User: The target is a DUF2147 domain-containing protein from an unclassified Sphingomonas.

Target sequence: MRFLVLAASLVTAPALGQEAPAQPCARFAAFAPTKAPDLQGLWDFVMDAGPQLSRGYMAIGPIDGGWAGSLTPYSNNSLAIRSVTVDGTAVKLVVASREADVTFTGQLVEGGTMMCGTVAYHGGRIFPMIARHRPHLVYRPAG

Starting binder: VIPDFDDPADAFQYAFNRARSNPEKRLILKEFPELMQALRDTDDPEEVRRKIRAFLEKVEEFRRR

Predicted structure:
């Protein structure tokens, strides 16, 4: 007797007069952290810069109660990460480039092992980027 | 005593976990890309291990000043 589903499909409410943002990260598992994420380590990134991909890595570590690091495309020199902001799952990286800073805006996904988002260049171009935390041994000194 | 590592990711974690000061951390962040660049052309596992050790020795030397 209970066939009609009332639980409606209210999937359209958030897009008020805007196109729903592209959801390039929707294919990844949502992350629900119970404590502040740990960003320390190497992150292998891929940025979709049009006809070709830009690959490289970031090295991030804690400093002064925040995060600092560098971003190194394999095809180019290392760039300083001027700032890293983490708020819940939201991640923002400001990266020094030759002409002006560029900004990655994204989120931690896949249990906090991936960042997924977009890089905004000063010329207005926006490129998708993902980064994956490189596996590492948990070093434990003998004794 | 500095452990040997086969993977630069493990050496990065080790160095950062031990760092005592912001200048030491900045040194790690500056020197690590140089190590990674040197490793791009290194196929011999023993040579990889030696280059990683040299990076860690440079950090330890800075730390002891």
């Amino acid at each position: 007797m209970r066939f009609l589903v009332l639980a409606a499909s209210l999937v359209t409410a958030p897009a008020l007069g805007q196109e729903a943002p592209a959801q390039p990260c929707a294919r990844f598992a949502a992350f629900a952290p119970t404590k502040a994420p740990d960003l320390q380590g190497l992150w292998d990134f891929v940025m979709d810069a049009g006809p070709q991909l830009s690959r490289g890595y970031m090295a991030i570590g804690p400093i002064d109660g925040g995060w600092a690091g560098s971003l190194t495309p394999y095809s180019n020199n290392s760039l300083a990460i001027r700032s890293v902001t983490v708020d819940g799952t939201a991640v923002k990286l400001v990266v020094a480039s030759r002409e002006a800073d560029v900004t990655f805006t994204g989120q931690l996904v896949e249990g906090g092992t991936m960042m997924c988002g977009t890089v905004a260049y000063h010329g207005g171009r926006i490129f998708p980027m993902i980064a994956r935390h490189r596996p590492h041994l948990v070093y434990r000194p003998a004794g | 005593v500095i452990p040997d590592f086969d993977d630069p990711a493990d050496a990065f974690q080790y160095a950062f976990n031990r760092a005592r000061s912001n200048p030491e951390k900045r040194l790690i962040l500056k020197e690590f890309p140089e190590l990674m660049q040197a490793l791009r052309d290194t196929d011999d596992p023993e040579e990889v291990r030696r280059k990683i050790r040299a990076f860690l020795e440079k950090v330890e030397e800075f730390r002891r000043r």

All structures and binding outcomes here are computed predictions, and none has been measured.

How would you describe the impact of mutating the binder's Leu29 to Tyr?

Reply: Strongly negative, by prediction. Leu29, in helix 2, rests on the target's strand residues Ala68 and Gly69. The variant has no reliable pose, but tyrosine's bulk or hydroxyl may suit that nonpolar surface poorly. The start remains the running best.

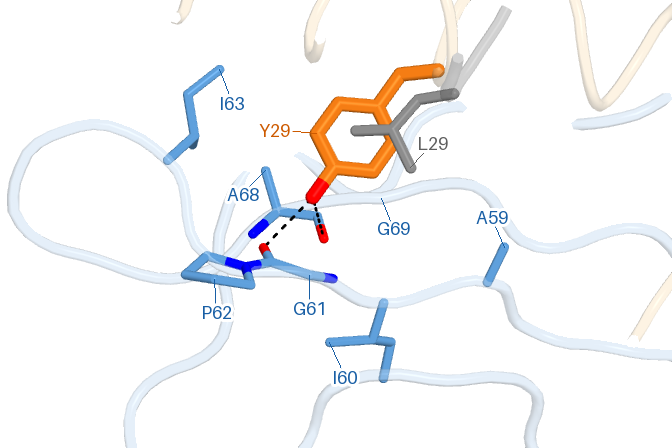
Leu29 to Tyr near target Ala68 and Gly69, with the old side chain gray, the new orange and the target blue. Throughout, dashed lines are the polar contacts of just the one model drawn; the text follows the consensus of the predictions, so the two can differ.

User: Judge Asp10 to Leu, Leu29 to Tyr and Arg40 to Asn together: does binding drop?

Reply: Yes, predicted binding drops sharply, and no pose is convincing. Asp10 in helix 1 and Arg40 in helix 2 normally hydrogen-bond to the backbone of target Leu137 and Tyr74, respectively. Tyr29 already fares badly alone, so this says little about the other mutations.

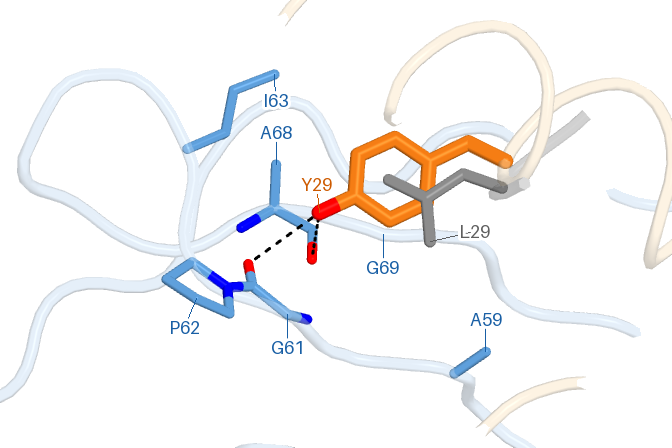
Leu29 to Tyr near target Ile63, Ala68 and Gly69.

User: Any binding penalty from Ala9 to Ser, Tyr14 to Phe and Lys25 to Pro?

Reply: Yes, a large predicted penalty, with the placement uncertain. In helix 1, Ala9 touches target Leu42 and Arg134, and Tyr14 touches target Tyr139. Lys25 hydrogen-bonds to the backbone of target Pro62. Proline cannot donate that bond and may distort helix 2, though its effect isn't isolated.

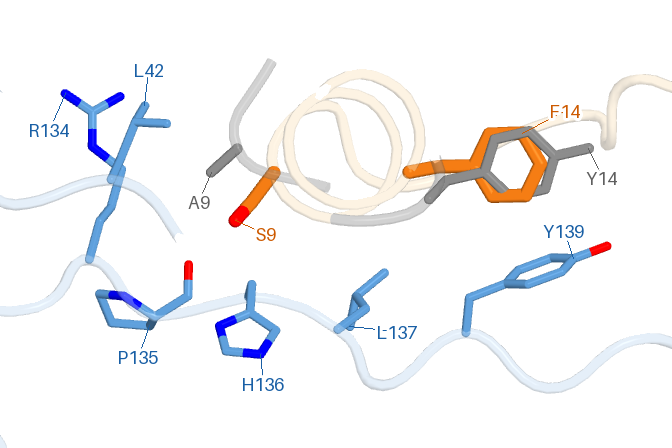
Ala9 to Ser and Tyr14 to Phe, overlaid on the earlier pose near target Leu42, Arg134 and Tyr139.

User: Does Gln13 to His with Lys30 to Phe enhance affinity over the running best?

Reply: Yes, predicted affinity is enhanced, and this becomes the running best. In helix 1, His13 keeps glutamine's hydrogen bonds to target Gln40 and His136, gives up the one to the Gln40 backbone, and adds packing on target Gly41. A flat, polar ring may suit these loops. Position 30 in helix 2 makes no lasting contact either way, but the credit can't be divided.

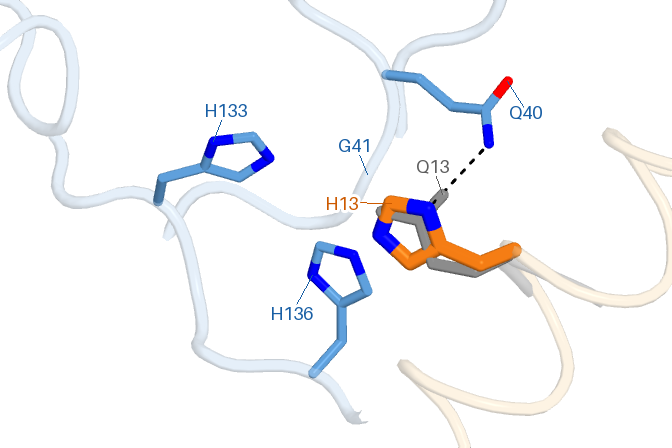
Gln13 to His beside target Gln40, Gly41 and His136.

User: Choose one label for Met36 to Ser: beneficial, detrimental or neutral.

Reply: Detrimental, in the model. Met36 in helix 2 covers target Leu42 and Tyr57. Serine hydrogen-bonds to Tyr57 but cannot reach Leu42, and binder Phe32 leaves target Ala59. New contacts from binder Leu29 and Phe30 apparently don't repay the lost hydrophobic packing.

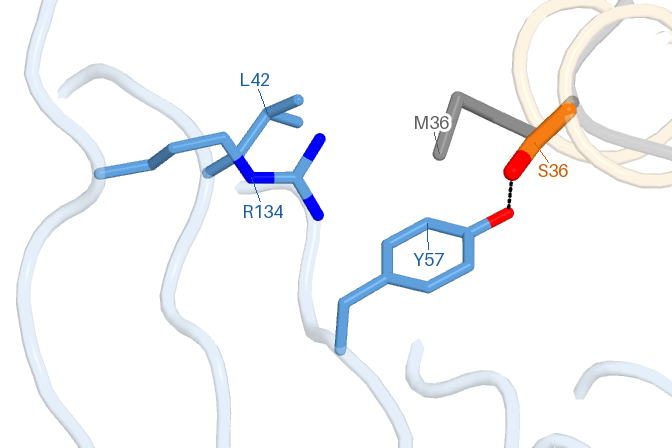
Met36 to Ser beside target Leu42 and Tyr57.

User: Predict the direction in which Asn22 to Ser shifts affinity.

Reply: Neither direction; affinity is likely unchanged. At this helix 2 position, serine keeps the hydrogen bond to target Asp64 but loses contact with target Ile63, which seems dispensable here. Asn22 stays.

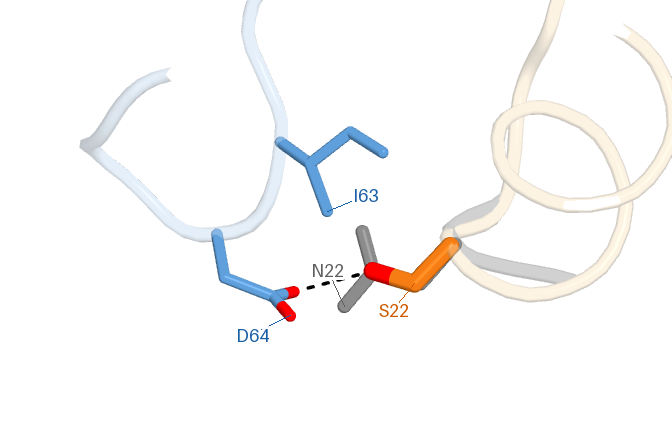
Asn22 to Ser beside target Ile63 and Asp64.

User: How would you describe the impact of Leu29 to Phe?

Reply: Positive, by prediction, making this the running best. Phe29 still covers target Ala68 and Gly69, extends to Gly61 and Ile63, and forms a backbone hydrogen bond to target Ser70. Glycines leave a flat surface that suits a ring. Tyrosine's earlier trouble may therefore lie in its hydroxyl, although that binder also differed at positions 13 and 30.

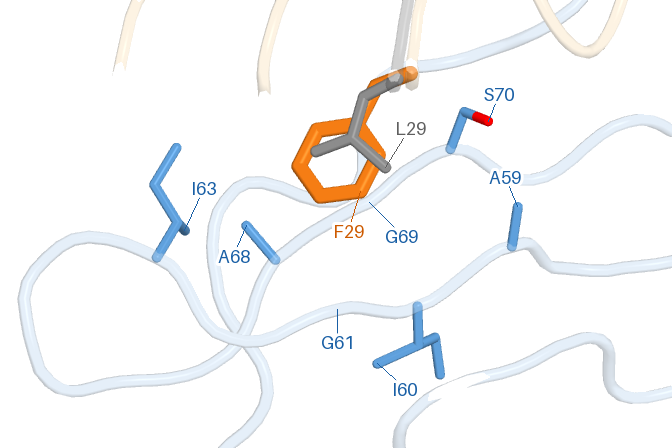
Leu29 to Phe against target Gly61, Ile63, Ala68, Gly69 and Ser70.

User: Judge Gln37 to Lys: does binding drop?

Reply: No, predicted binding holds steady. Neither side chain at this helix 2 position engages the target consistently, so the added charge has no evident partner. Gln37 stays.

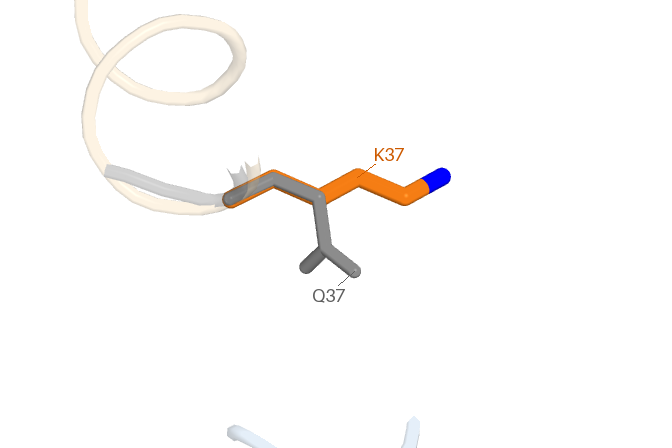
Gln37 to Lys, with no target residue near enough to draw.

User: Any penalty from Phe16 to Tyr with Asn17 to Phe?

Reply: Yes, a heavy predicted penalty. In helix 1, Tyr16 keeps the packing on target Gln40, Gly61 and Pro62 and adds a hydrogen bond to the Pro62 backbone. Phe17 trades asparagine's hydrogen bond to Gln40 for contact with target Tyr139, which binder Tyr14 also touches. That lost bond may matter, but the contacts don't explain so large a decline.

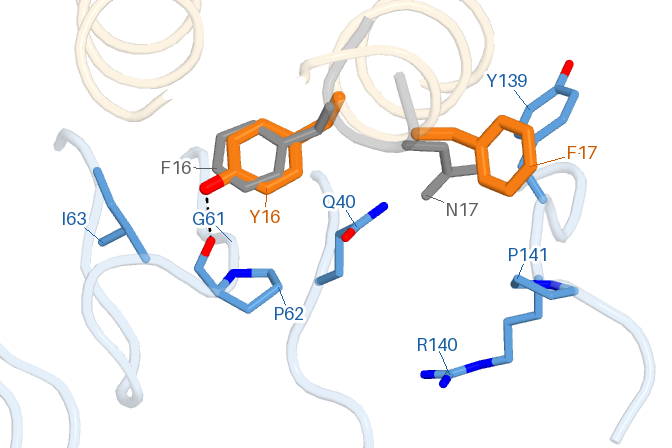
Phe16 to Tyr and Asn17 to Phe near target Gln40, Pro62 and Tyr139.

User: Does Pro33 to Gly enhance affinity over the running best?

Reply: No, predicted affinity is comparable, so Pro33 stays. It packs against the target's loop residue Ser78 from helix 2, whereas glycine hydrogen-bonds to it through the backbone. Binder Asp7 gains a salt bridge to target Arg134, and binder Met36 and Gln37 gain packing, while Phe12 and Phe32 lose some. These changes seem to cancel.

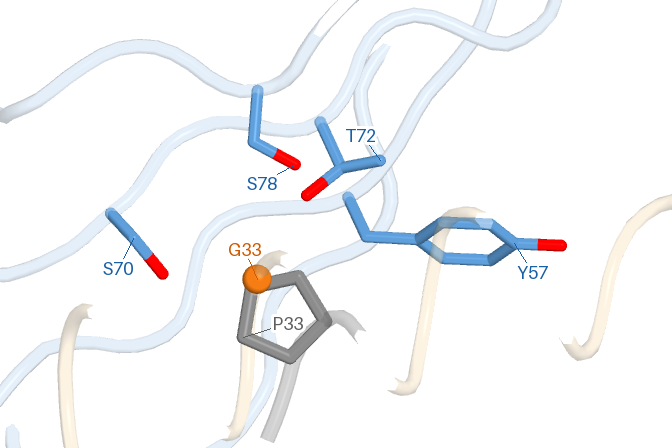
Pro33 to Gly near target Thr72 and Ser78.

User: Choose a label for Phe16 to Leu with Phe32 to Ile.

Reply: Highly detrimental, by prediction, with no dependable pose. Phe16 lies on target Gln40, Gly61 and Pro62, and Phe32 in helix 2 on target Leu42 and Tyr57. The replacements are hydrophobic, but their branched shapes may fit poorly. Either could be responsible.

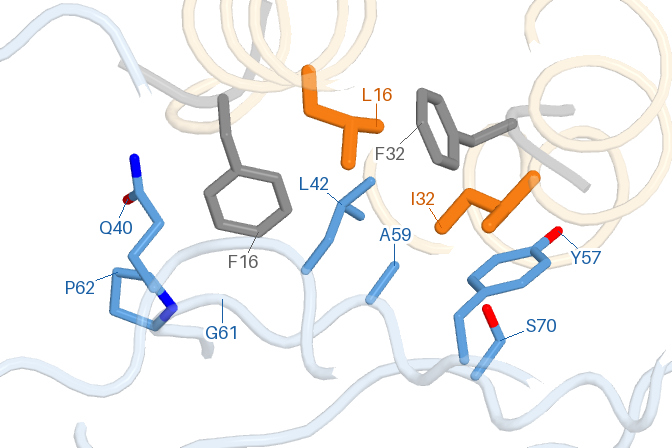
Phe16 to Leu and Phe32 to Ile, overlaid on the earlier pose near target Leu42, Tyr57 and Pro62.

User: Which way do Asp10 to His, Phe12 to Met and Phe16 to His shift affinity?

Reply: Downward; predicted affinity falls steeply, and the binder finds no clear placement. Phe12 in helix 1 normally covers target Gly41, Leu42, Ala59 and Ile60. Losing that ring may hurt, but so may a more polar residue 16 or disturbing Asp10's bond to target Leu137.

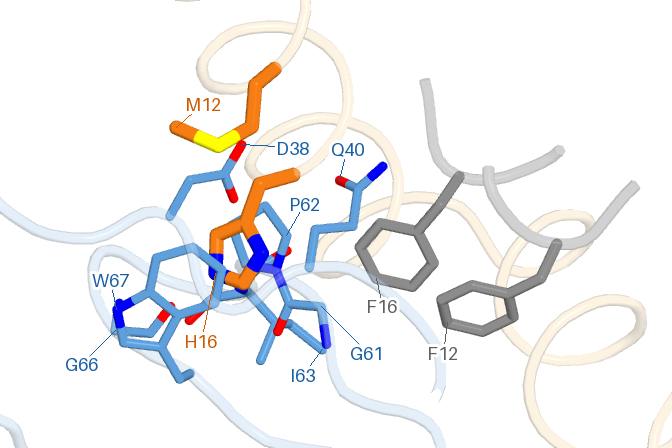
Phe12 to Met and Phe16 to His, overlaid on the earlier pose near target Gln40, Gly61 and Pro62.

User: How would you describe the impact of His13 to Lys, Met36 to Leu and Arg40 to Tyr?

Reply: Very negative, most likely, and the predicted pose is unreliable. The mutations replace His13's ring beside target Gln40 and His136, Met36's flexible chain on target Tyr57, and Arg40's hydrogen-bonding group at target Tyr74. No single cause can be picked out.

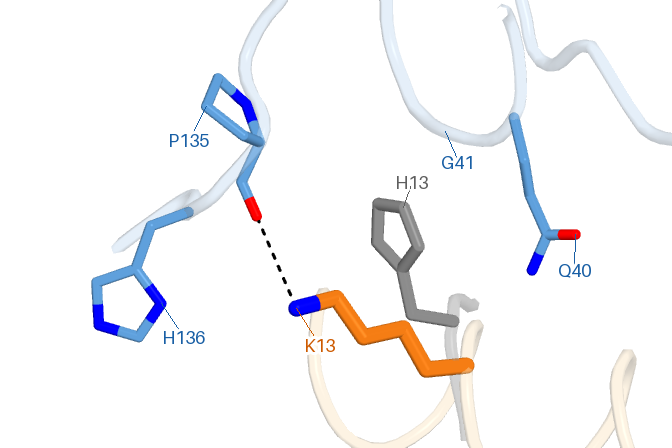
His13 to Lys near target Gln40 and His136.

User: Judge Ala9 to Asn, Phe16 to Val and Pro33 to Gly: does binding drop?

Reply: No, predicted binding climbs, and all three enter the running best. Asn9 still touches target Leu42, and its amide adds hydrogen bonds to the backbone of target Leu42 and Pro135. Val16 keeps target Gln40 and Pro62 but not Gly61. Binder Gly33 and Gln37 both bond to target Ser78. Binder Asp10 switches its bond from target Leu137 to His136, which binder His13 stops bonding to. Gly33 alone is neutral, so the gain probably involves Asn9, Val16 or the combination.

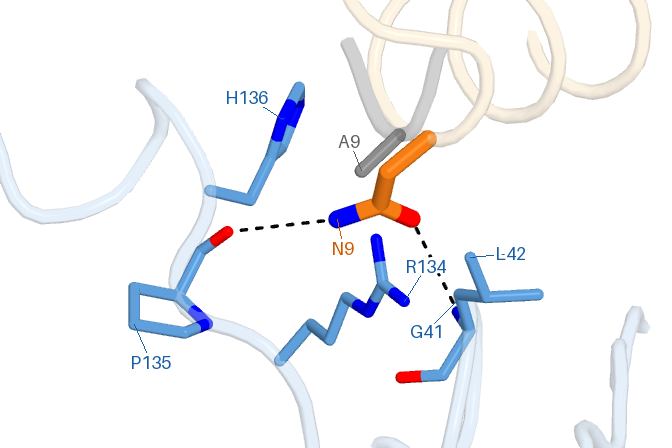
Ala9 to Asn beside target Leu42 and Pro135.

User: Any penalty from Gly33 to Tyr?

Reply: Yes, a severe predicted penalty, with no credible pose. Gly33 sits close enough to target Ser78 to bond through its backbone. Proline also fits here, but a large ring probably has no room.

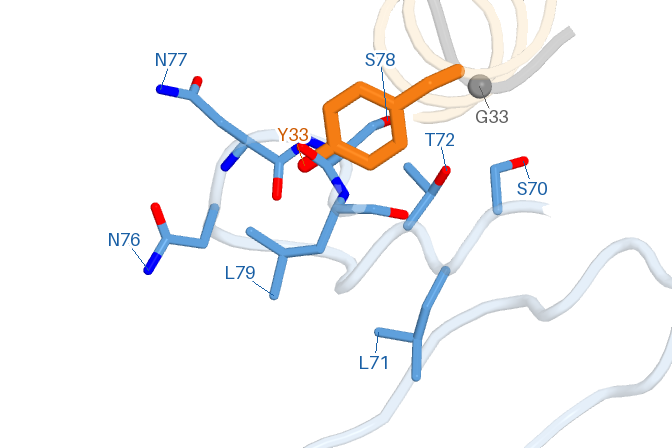
Gly33 to Tyr, overlaid on the earlier pose near target Thr72 and Ser78.

User: Do Phe12 to Trp, Val16 to Met and Gln37 to Ala enhance affinity over the running best?

Reply: No, predicted affinity is comparable, so none is kept. Trp12 adds contact with target Leu42 and a hydrogen bond to the backbone of target Ile60. Met16 exchanges target Gln40 for Gly61, while Ala37 loses the bonds to target Ser78 and only grazes it. Gains may offset losses.

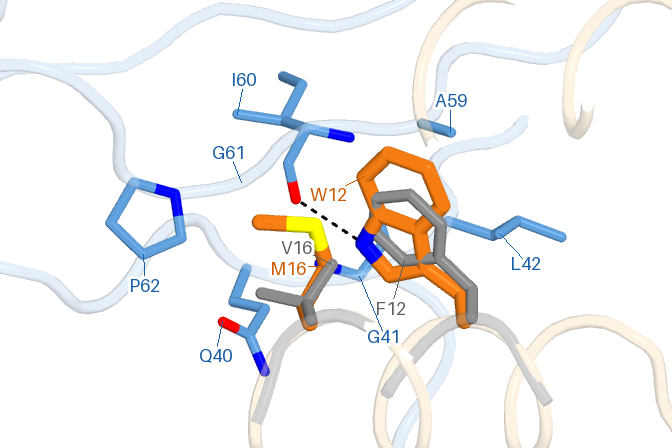
Phe12 to Trp and Val16 to Met near target Leu42, Ile60 and Pro62.

User: Choose a label for Arg26 to Phe with Phe29 to Arg.

Reply: Strongly detrimental, by prediction, with the pose unresolved. In helix 2, Arg26 leans on target Ile63 and Phe29 covers the patch around target Gly69. Putting a charge on that nonpolar surface is a plausible cause, though Phe26 may contribute.

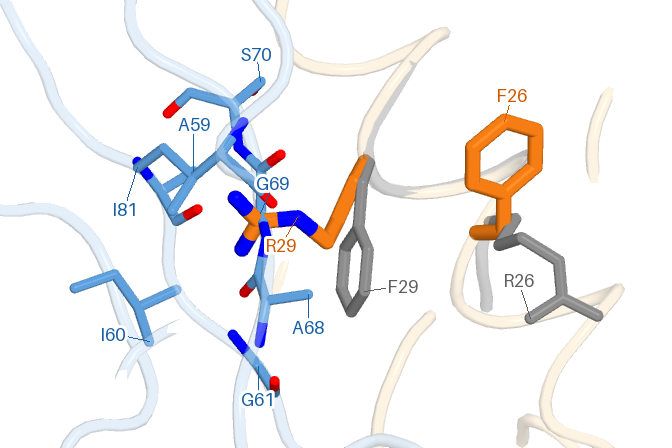
Arg26 to Phe and Phe29 to Arg, overlaid on the earlier pose near target Ala68 and Gly69.

User: Which way do Phe12 to Leu and Val16 to Leu shift affinity?

Reply: Downward; the predicted fall is large, and no pose is trustworthy. Leucine may cover target Gly41, Ala59 and Ile60 less well than Phe12, or fit target Gln40 and Pro62 less well than Val16. Both variants carrying Leu16 fare badly, as do both lacking a ring at 12, so the cause stays open.

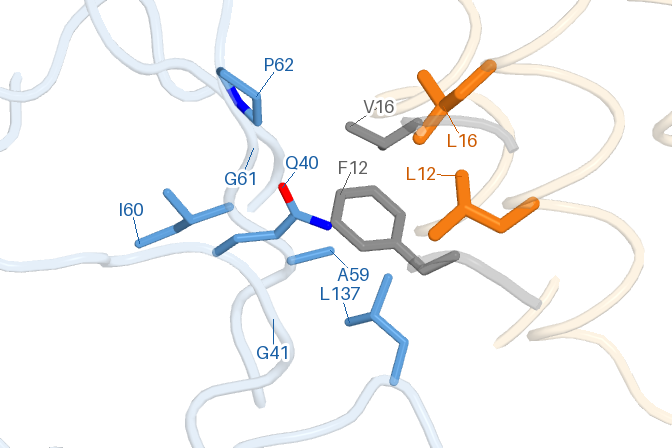
Phe12 to Leu and Val16 to Leu near target Gly41, Ala59 and Pro62.

User: Which design is best overall?

Reply: The one carrying Asn9, His13, Val16, Phe29, Phe30 and Gly33. It has a confidently modelled interface and is predicted to bind far better than the start.

Final binder: VIPDFDDPNDAFHYAVNRARSNPEKRLIFFEFGELMQALRDTDDPEEVRRKIRAFLEKVEEFRRR

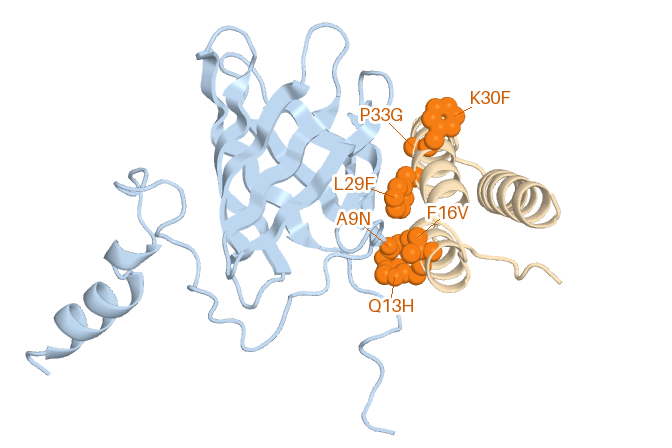
The final complex, with the target pale blue, the binder pale orange and the mutated side chains as orange spheres.

User: What does this target want from a binder?

Reply: The predictions favor hydrophobic cover over its strands: phenylalanine at binder position 29 on target Ala68 and Gly69, and methionine at 36 on target Leu42 and Tyr57. Aromatic rings at binder 12 and 32 look worth keeping, though that evidence comes from combined mutations. Binder 16 accommodates valine, phenylalanine or methionine, and 33 should stay compact.

Around this core, the predictions favor polar partners for the target's loops. Binder Asn9 and Arg40 bond to target backbone, His13 and Asn17 to target Gln40, and Asp10 to target His136, though none is tested alone. Binder 22 and 37 tolerate some change.

They disfavor tyrosine at binder 29 or 33 and serine at 36. Less certainly, they argue against arginine at 29, proline at 25, leucine at 16 and nonaromatic residues at 12.